The surface this antibody covers is mostly helical. It combines a patch of small, uncharged side chains with a pair of tyrosines and a cluster of acidic residues. It belongs to an archaeal PIN domain-containing protein, and the binder is an Fv, the paired variable domains of a heavy chain (HC) and a light chain (LC).

Target: MIADTNYIVDALKEEENALEKSKDLAEKGRTQNLCTPVVYEVMTGIEYTGSKKERVKFESMTERFTVLPYGEKSARLSGEIHAELLREGEARGTVDIQIASIALANDETLLTDDSDFEIVSEIFGLKMEEY

Starting Fv: VH: EVQLQQSGAELVKPGASVKLSCTSSGFKSKLIESQWVKQRPEEGLEWIGRIFELFSSTKYDPKFQGKATITVDTSSNTAYLQLNSLTSEDTALYYCTRSYVEGGIIFQYWGQGTLVTVSA VL: DIQMTQSPASLSASVGETVTITCRASGNIDKQLSWFQQKQGKSPQLLVYSASNLADGVPSRFSGSGSGTQYSLKINSLQPEDFGTYYCQHSSLDPSTFGGGTKLEIK

Computed backbone of the complex, before any changes:
Amino acid sequence: MIADTNYIVDALKEEENALEKSKDLAEKGRTQNLCTPVVYEVMTGIEYTGSKKERVKFESMTERFTVLPYGEKSARLSGEIHAELLREGEARGTVDIQIASIALANDETLLTDDSDFEIVSEIFGLKMEEY
Amino acid sequence: EVQLQQSGAELVKPGASVKLSCTSSGFKSKLIESQWVKQRPEEGLEWIGRIFELFSSTKYDPKFQGKATITVDTSSNTAYLQLNSLTSEDTALYYCTRSYVEGGIIFQYWGQGTLVTVSA
Amino acid sequence: DIQMTQSPASLSASVGETVTITCRASGNIDKQLSWFQQKQGKSPQLLVYSASNLADGVPSRFSGSGSGTQYSLKINSLQPEDFGTYYCQHSSLDPSTFGGGTKLEIK
């Protein structure tokens, strides 16, 4: 399972629904992973706002969980996804496409409440789970 | 193309609260900053505050502390301005702006403004 | 906090004239200053950013200058569409304050 950026930020802020979902996943023995595009967005937010508390929590989180890279396989898949969404008039942000491609390339479910990923699920078979 | 749409005009009584909305479409990044700006009739522009949307991190001009609350709902791409304990001083046109953090002001977009009228 | 003092508050001029509007910051803002034009009934529109760079689509008769605490907007050869209100804004730190505005009216 790969967590999207909003889930990670909600967890860093100790939002109830994110903490409850994290507990549920742990009780079921399901592995939560991050990916490098999520690290980019979270670190941008941490540095831009000067969020010292969230920085400490995020460093701990990246030590505990696997951080999957945006590699060549994911990059090639991102190009395919992006081109198809452009043809459909359904353009999405670059970072979201990278997150989706990492999930697809690793056969992982994306943990997200963002409906922007639904078109990727419909066209490319991205597995999604809400929290 | 990025587009901003603000909620409609409000006519409210003194002492009430109002919540204004600013919905966007076409942004291609979650790294977005929203701002709110007040303009009283025949007066200049006043910066109310900003929110970095991903972290819901806010900053306010001190004179709006306690008067204004800026929030965001990222699932609907909507920023909000709540104004409390309304008085005639709050009668104004309220603008939202939204921008990419990495683009600075050249990627800043302005809403059309929402008129709030506080009348006894 | 940085305060912006904009002058003049109002200005009457004829088409074809050249005008200059100034903003003074109470502290160094290191060219982190923008100029906006607001026409009657419309939202502000960016004219100049980073003190001297024209925004896309802005006519070359507009120019910004300045550094430190002193900044100016110059409008050469005024056109009918240039009448309205002009604001400066700093983005050096929070709060990001505006100047008081300059109403530019046709003479």

Every structure and binding change here comes from computation, and none has been measured. Binder residues carry an HC or LC label, while unlabelled residues are the target's. Numbering runs sequentially along each chain, with no antibody scheme applied. Each variant is built on the best design so far, called the parent, and compared with it.

Q: HC E102, in CDR-H3, only grazes the target's Y40. What happens to binding in the HC E102→D variant?

A: It is predicted to go up. The aspartate forms a hydrogen bond with Y40. It has the same charge as glutamate but is a carbon shorter, which probably places its carboxylate better and leaves less flexibility to give up. This variant becomes the parent.

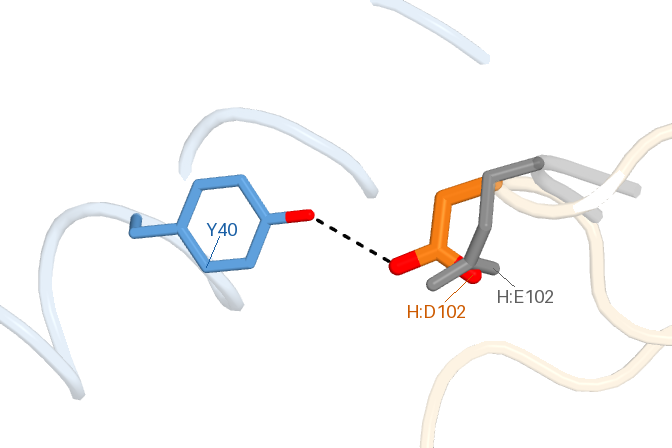
HC E102→D beside Y40, with the old side chain in gray, the new one in orange and the target residue in blue. These views use one predicted model apiece and draw its polar contacts as dashes; only those that persist from model to model count as bonds in the text.

Q: HC I106, also in CDR-H3, has no consistent contact. Would HC I106→L tighten or loosen the grip on the target?

A: Tighten it, by prediction. The leucine brushes Y48, and elsewhere HC L54 settles against E41. So light a touch explains little, though moving the side chain's branch point may help the neighboring loops fit. The mutation is carried forward.

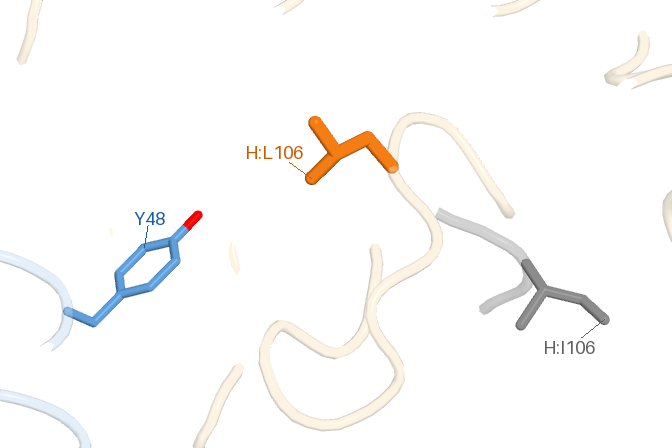
HC I106→L near Y48, with the old binder laid onto the new pose.

Q: LC L93, in CDR-L3, does not steadily engage the target. What would you expect LC L93→Y to do to binding strength, if anything?

A: Probably nothing, as the prediction is about the same. The tyrosine finds no lasting partner either, and HC L54 leaves E41 at no evident cost. The parent stays.

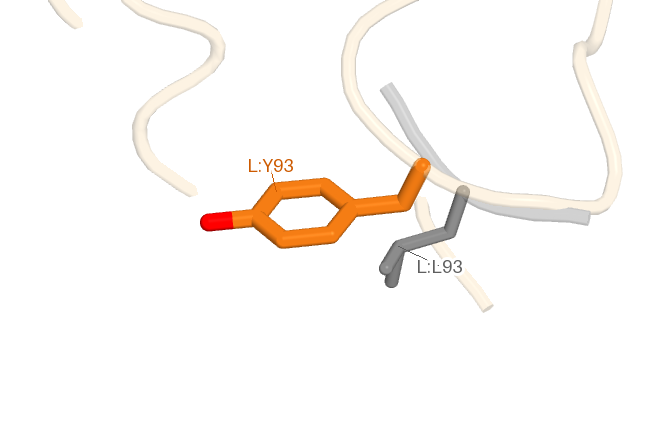
LC L93→Y, with no target residue close enough to draw.

Q: HC E33, in CDR-H1, lies against Y48 and hydrogen-bonds to it. Should I prioritize HC E33→L when choosing which binders to make?

A: No, predicted binding falls. Leucine still rests on Y48, but a hydrocarbon side chain cannot accept a hydrogen bond. That lost bond is the likely cost.

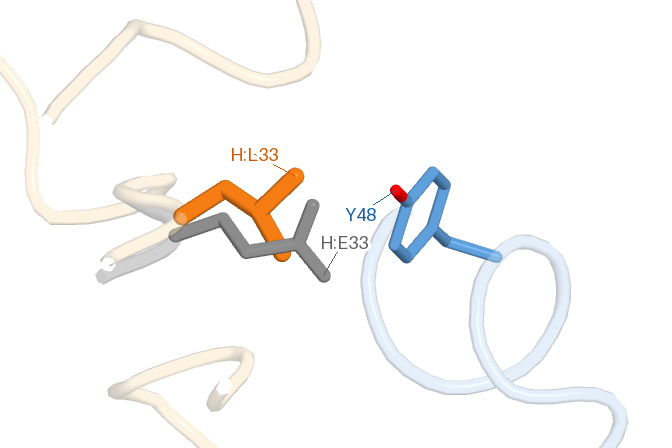
HC E33→L next to Y48.

Q: HC F52, in CDR-H2, covers G45, Y48 and T49. Good or bad for binding: HC F52→L?

A: Bad, with a large predicted loss. Leucine reaches the same residues, although HC L54 slips off E41. Glycine leaves a shallow hollow on a helix, and a broad, flat ring plausibly covers the one at G45 better than a smaller, branched side chain.

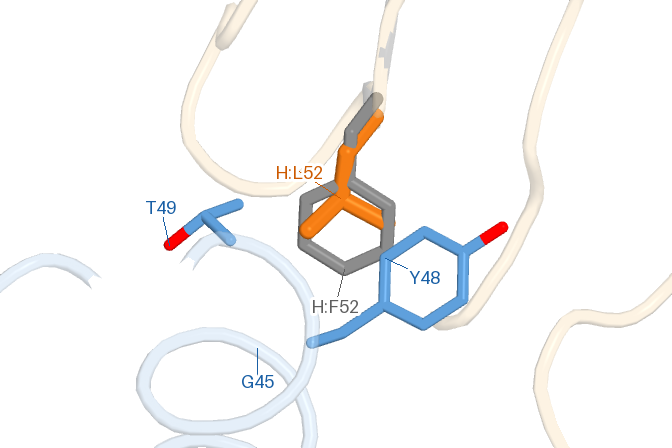
HC F52→L against G45, Y48 and T49.

Q: HC E33 bonds to Y48, HC F52 spans G45, Y48 and T49, and HC S56 in CDR-H2 skims K13. What happens to binding when HC E33→D, HC F52→Y and HC S56→D are combined?

A: It is expected to go down. HC D33 and HC Y52 keep their predecessors' contacts, while HC D56 has no steady partner and HC L54 loses E41. A shorter acid or an added hydroxyl could strain the fit around Y48, but this variant cannot single out a cause.

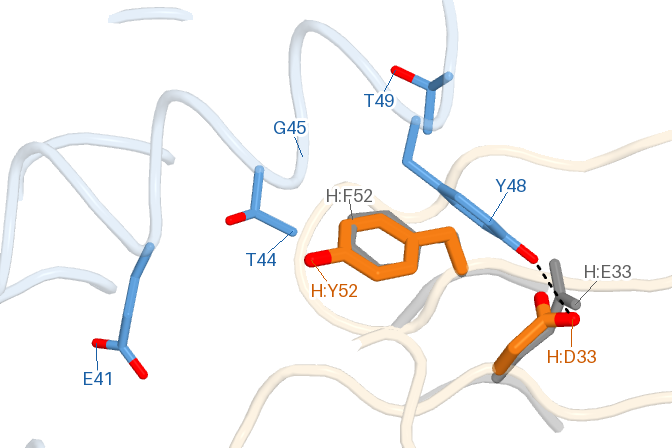
HC F52→Y and HC E33→D with E41, T44, G45, Y48 and T49.

Q: In the parent, HC S56 still just reaches K13. Would HC S56→D alone tighten or loosen the grip?

A: Neither, according to the model. Aspartate only skims K13, forming no salt bridge despite the opposite charges, and HC L54 again lets go of E41. This suggests that the previous loss involved the mutations at HC 33, HC 52 or both. The parent is unchanged.

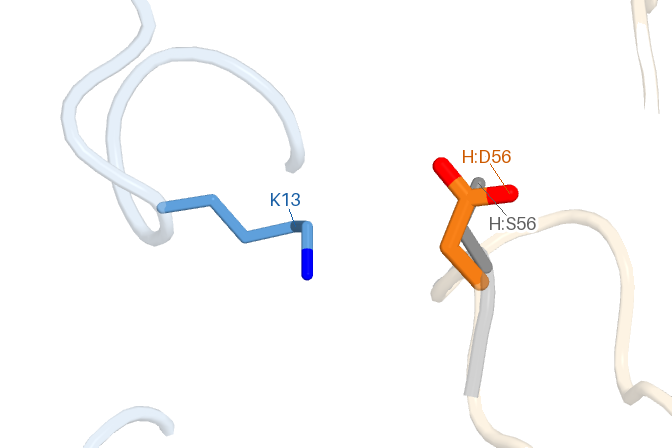
HC S56→D near K13.

Q: In CDR-H1, HC K28 hydrogen-bonds to the backbone of A91, and HC L31 sits on Y40 and T44. In CDR-H2, HC L54 meets T5, V9 and E41. What would you expect from HC K28→R, HC L31→A and HC L54→G together?

A: Much weaker predicted binding. The model cannot place this variant reliably, so its contacts are unknown. Cutting back both leucines removes a lot of hydrophobic surface, a plausible cause, though the mutations' separate effects remain unresolved.

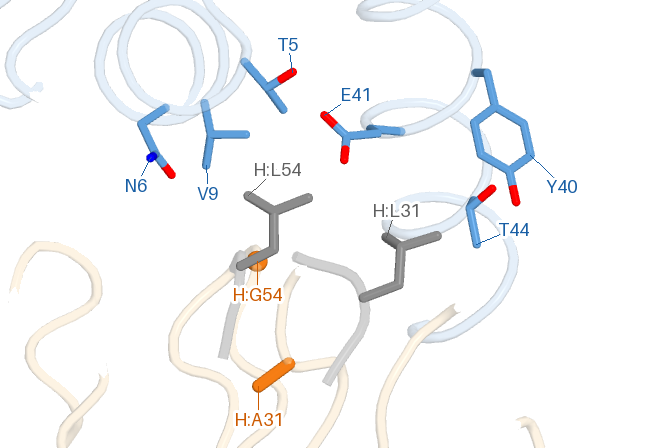
HC L54→G and HC L31→A laid onto the parent's pose, with T5, N6, V9, Y40, E41 and T44.

Q: HC L54 nestles against T5, V9 and E41. Should I prioritize HC L54→N on its own?

A: No, computed binding falls sharply, and no dependable arrangement of the complex emerges. Asparagine is close to leucine in size but polar. It probably pays to shed its water and gets little back from V9 and the methyl group of T5.

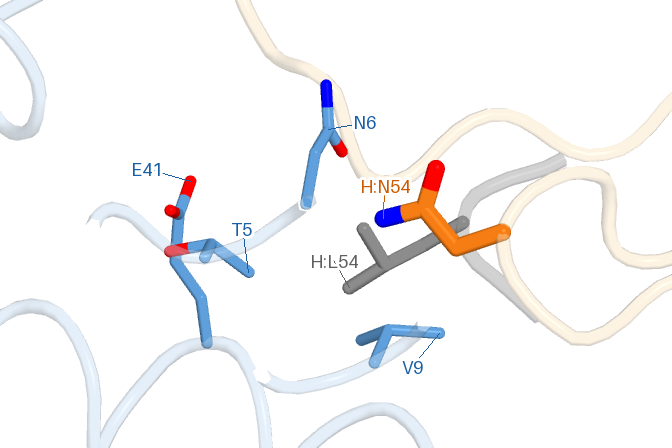
HC L54→N with T5, N6, V9 and E41.

Q: HC S56 makes only glancing contact with K13. Good or bad for binding: HC S56→F?

A: Very bad, the model predicts. The phenylalanine gains no stable contact, and the contacts alone do not explain so large a drop. A bulky ring here might disturb the loop that presents HC F52, HC L54 and HC F55.

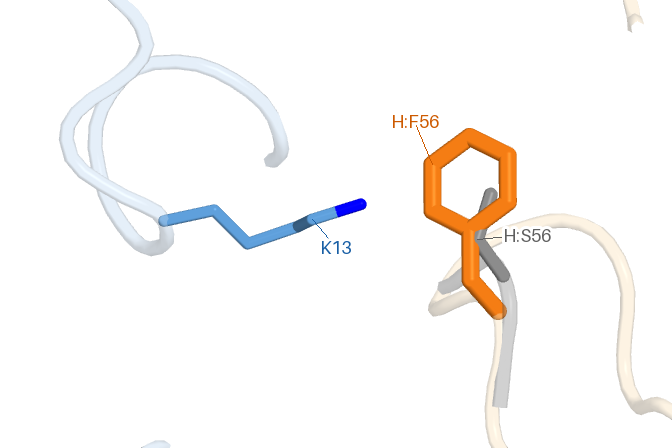
HC S56→F near K13.

Q: HC L31 leans on Y40 and T44. What happens to binding in the HC L31→R variant?

A: It is predicted to drop steeply, and the binder's position becomes uncertain. Although the acidic E41 is nearby, a long, charged arginine seems poorly suited to a spot where leucine lies close against the helix.

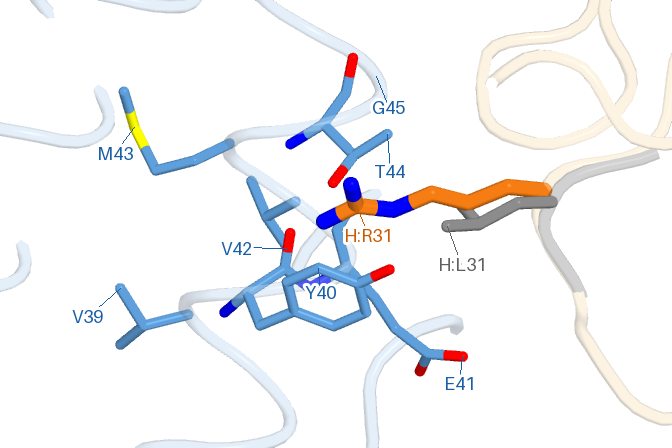
HC L31→R laid onto the parent's pose, with target residues V39 through G45.

Q: HC S56 grazes K13, while LC L93 and LC P95 in CDR-L3 have no regular contact. Would HC S56→Q, LC L93→Y and LC P95→L together tighten or loosen the grip?

A: Tighten it, in the prediction. LC Y93 now lies against Y48 and T49, while neither HC Q56 nor LC L95 holds on to the target. The tyrosine made no difference alone, so its surroundings seem to matter. Replacing the rigid proline may let the loop bring it within reach, but no variant isolates that effect. All three mutations pass into the new parent.

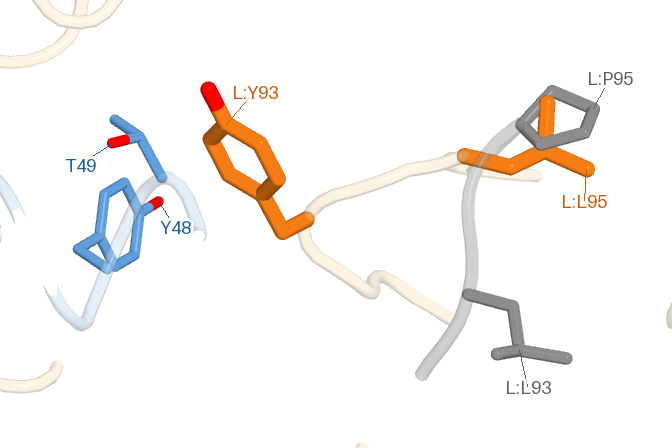
LC L93→Y and LC P95→L with Y48 and T49, the old binder laid onto the new pose.

Q: In this parent, HC L31 touches Y40, E41 and T44. What would you expect HC L31→F to do to binding?

A: The model expects it to weaken greatly. Phenylalanine keeps the same neighbors, but HC D102 loses its hydrogen bond to Y40, and HC K30 gives up its salt bridge to D114 while picking up T5. The larger ring probably nudges nearby polar groups out of alignment.

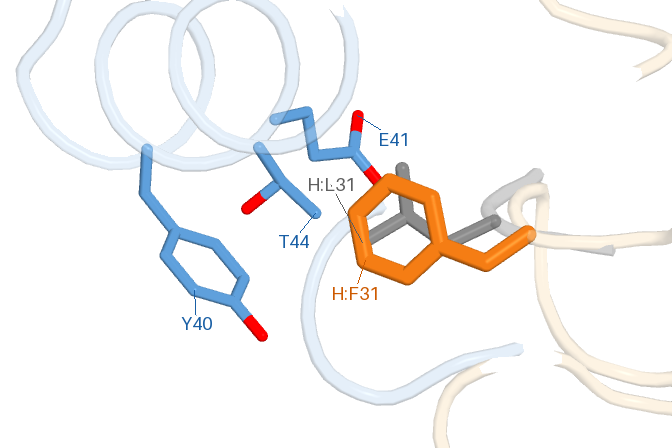
HC L31→F against Y40, E41 and T44.

Q: Starting again from HC L31 on Y40, E41 and T44, should I prioritize HC L31→Q?

A: No, predicted binding is far lower. Glutamine touches T44 and hydrogen-bonds to it, but no longer rests on Y40 or E41. The bond from HC D102 to Y40 also disappears. A new polar contact apparently cannot repay the loss of leucine's snug fit.

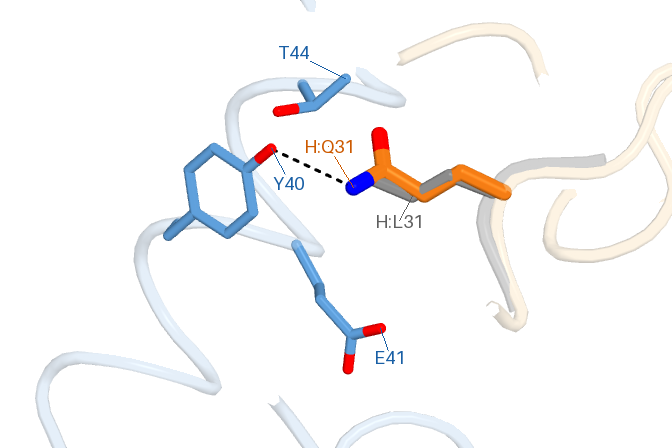
HC L31→Q against Y40, E41 and T44.

Q: HC E33 bonds to Y48, HC F52 lies over G45, Y48 and T49, and HC Q56 has no steady partner. Good or bad for binding: HC E33→D, HC F52→Y and HC Q56→Y together?

A: Bad, by a wide predicted margin. The binder adopts a different pose, with HC D33 forming a salt bridge to R64, HC Y52 against M61, R64 and F65, and HC Y56 on A26. These new contacts probably signal that the original fit has been spoiled, though no single mutation can be blamed.

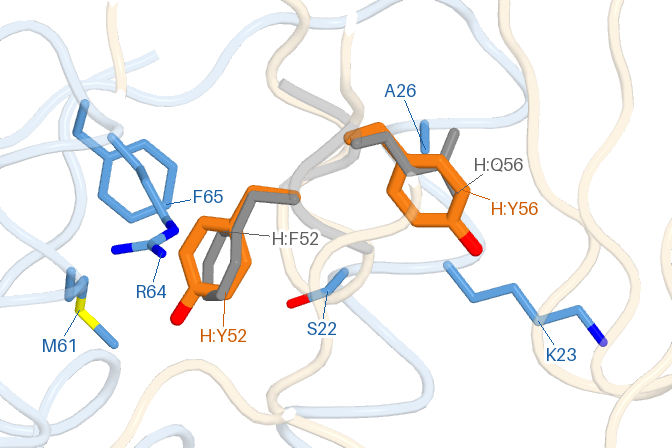
HC F52→Y and HC Q56→Y with S22, K23, A26, M61, R64 and F65, the old binder laid onto the new pose.

Q: HC F55, in CDR-H2, tucks against V9, G45 and I46, and its backbone hydrogen-bonds to K13. What happens to binding in the HC F55→V variant?

A: It is predicted to fall a long way, leaving no trustworthy pose. Valine is hydrophobic too, but probably too short to span the helical surface from V9 to I46.

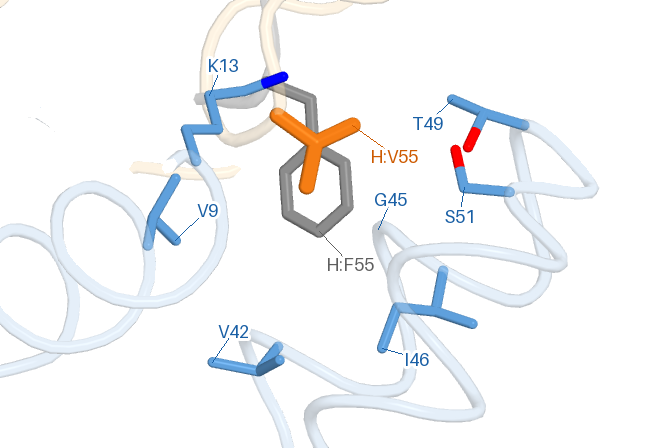
HC F55→V with V9, K13, V42, G45, I46, T49 and S51.

Q: HC K30, in CDR-H1, rests on N6 and forms salt bridges with D96 and D114. Would HC K30→R tighten or loosen the grip?

A: Likely neither, as predicted binding is about level. Arginine keeps the bridge to D96, trades D114 for E41, and lies against T5 and E41 instead of N6. This acidic cluster seems to offer partners for either positive side chain. The parent keeps its lysine.

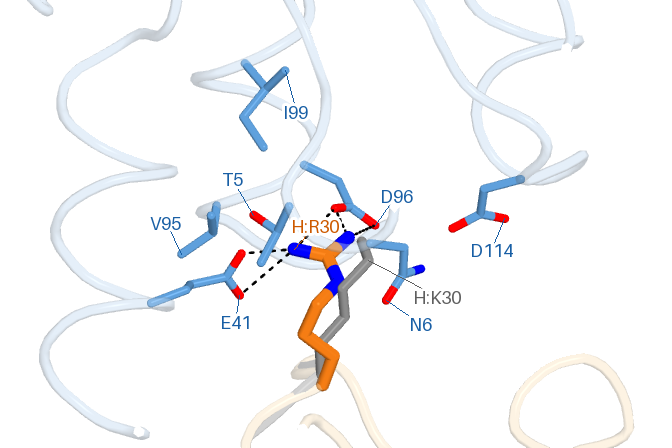
HC K30→R with T5, N6, E41, V95, D96, I99 and D114.

The best design overall carries HC S56→Q, HC E102→D, HC I106→L, LC L93→Y and LC P95→L. It is predicted to bind far better than the starting Fv, and its interface is modelled with confidence.

Final Fv: VH: EVQLQQSGAELVKPGASVKLSCTSSGFKSKLIESQWVKQRPEEGLEWIGRIFELFQSTKYDPKFQGKATITVDTSSNTAYLQLNSLTSEDTALYYCTRSYVDGGILFQYWGQGTLVTVSA VL: DIQMTQSPASLSASVGETVTITCRASGNIDKQLSWFQQKQGKSPQLLVYSASNLADGVPSRFSGSGSGTQYSLKINSLQPEDFGTYYCQHSSYDLSTFGGGTKLEIK

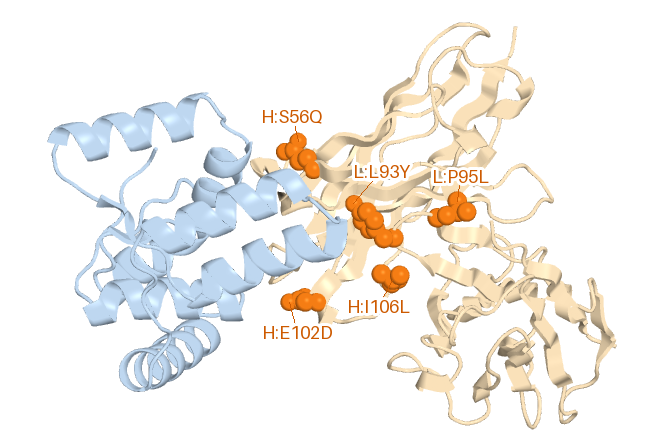
The whole final complex, with the target in pale blue, the binder in pale orange and side chains that differ from the start as orange spheres.

For this target, the predictions favor a closely fitted hydrophobic center. That means leucine at HC 31 against Y40, E41 and T44, leucine at HC 54 against T5 and V9, and phenylalanines at HC 52 and HC 55 around G45. Shape appears to matter along with greasiness, since even hydrophobic replacements at HC 31, HC 52 and HC 55 bring large predicted losses.

Around that center, they favor well-placed polar partners: aspartate at HC 102 for Y40, glutamate at HC 33 for Y48, and lysine or arginine at HC 30 for the acidic cluster around D96. Y48 is a hub in the final model, where it also hydrogen-bonds with HC R50 and touches HC V101 and LC Y93. At the edges, leucine is preferred to isoleucine at HC 106, and LC Y93 is part of a gain only alongside LC L95 and HC Q56.

The predictions argue against polar or larger side chains in place of the central leucines, smaller ones in place of the phenylalanines, giving up the hydrogen bond at HC 33, and an aromatic ring at HC 56.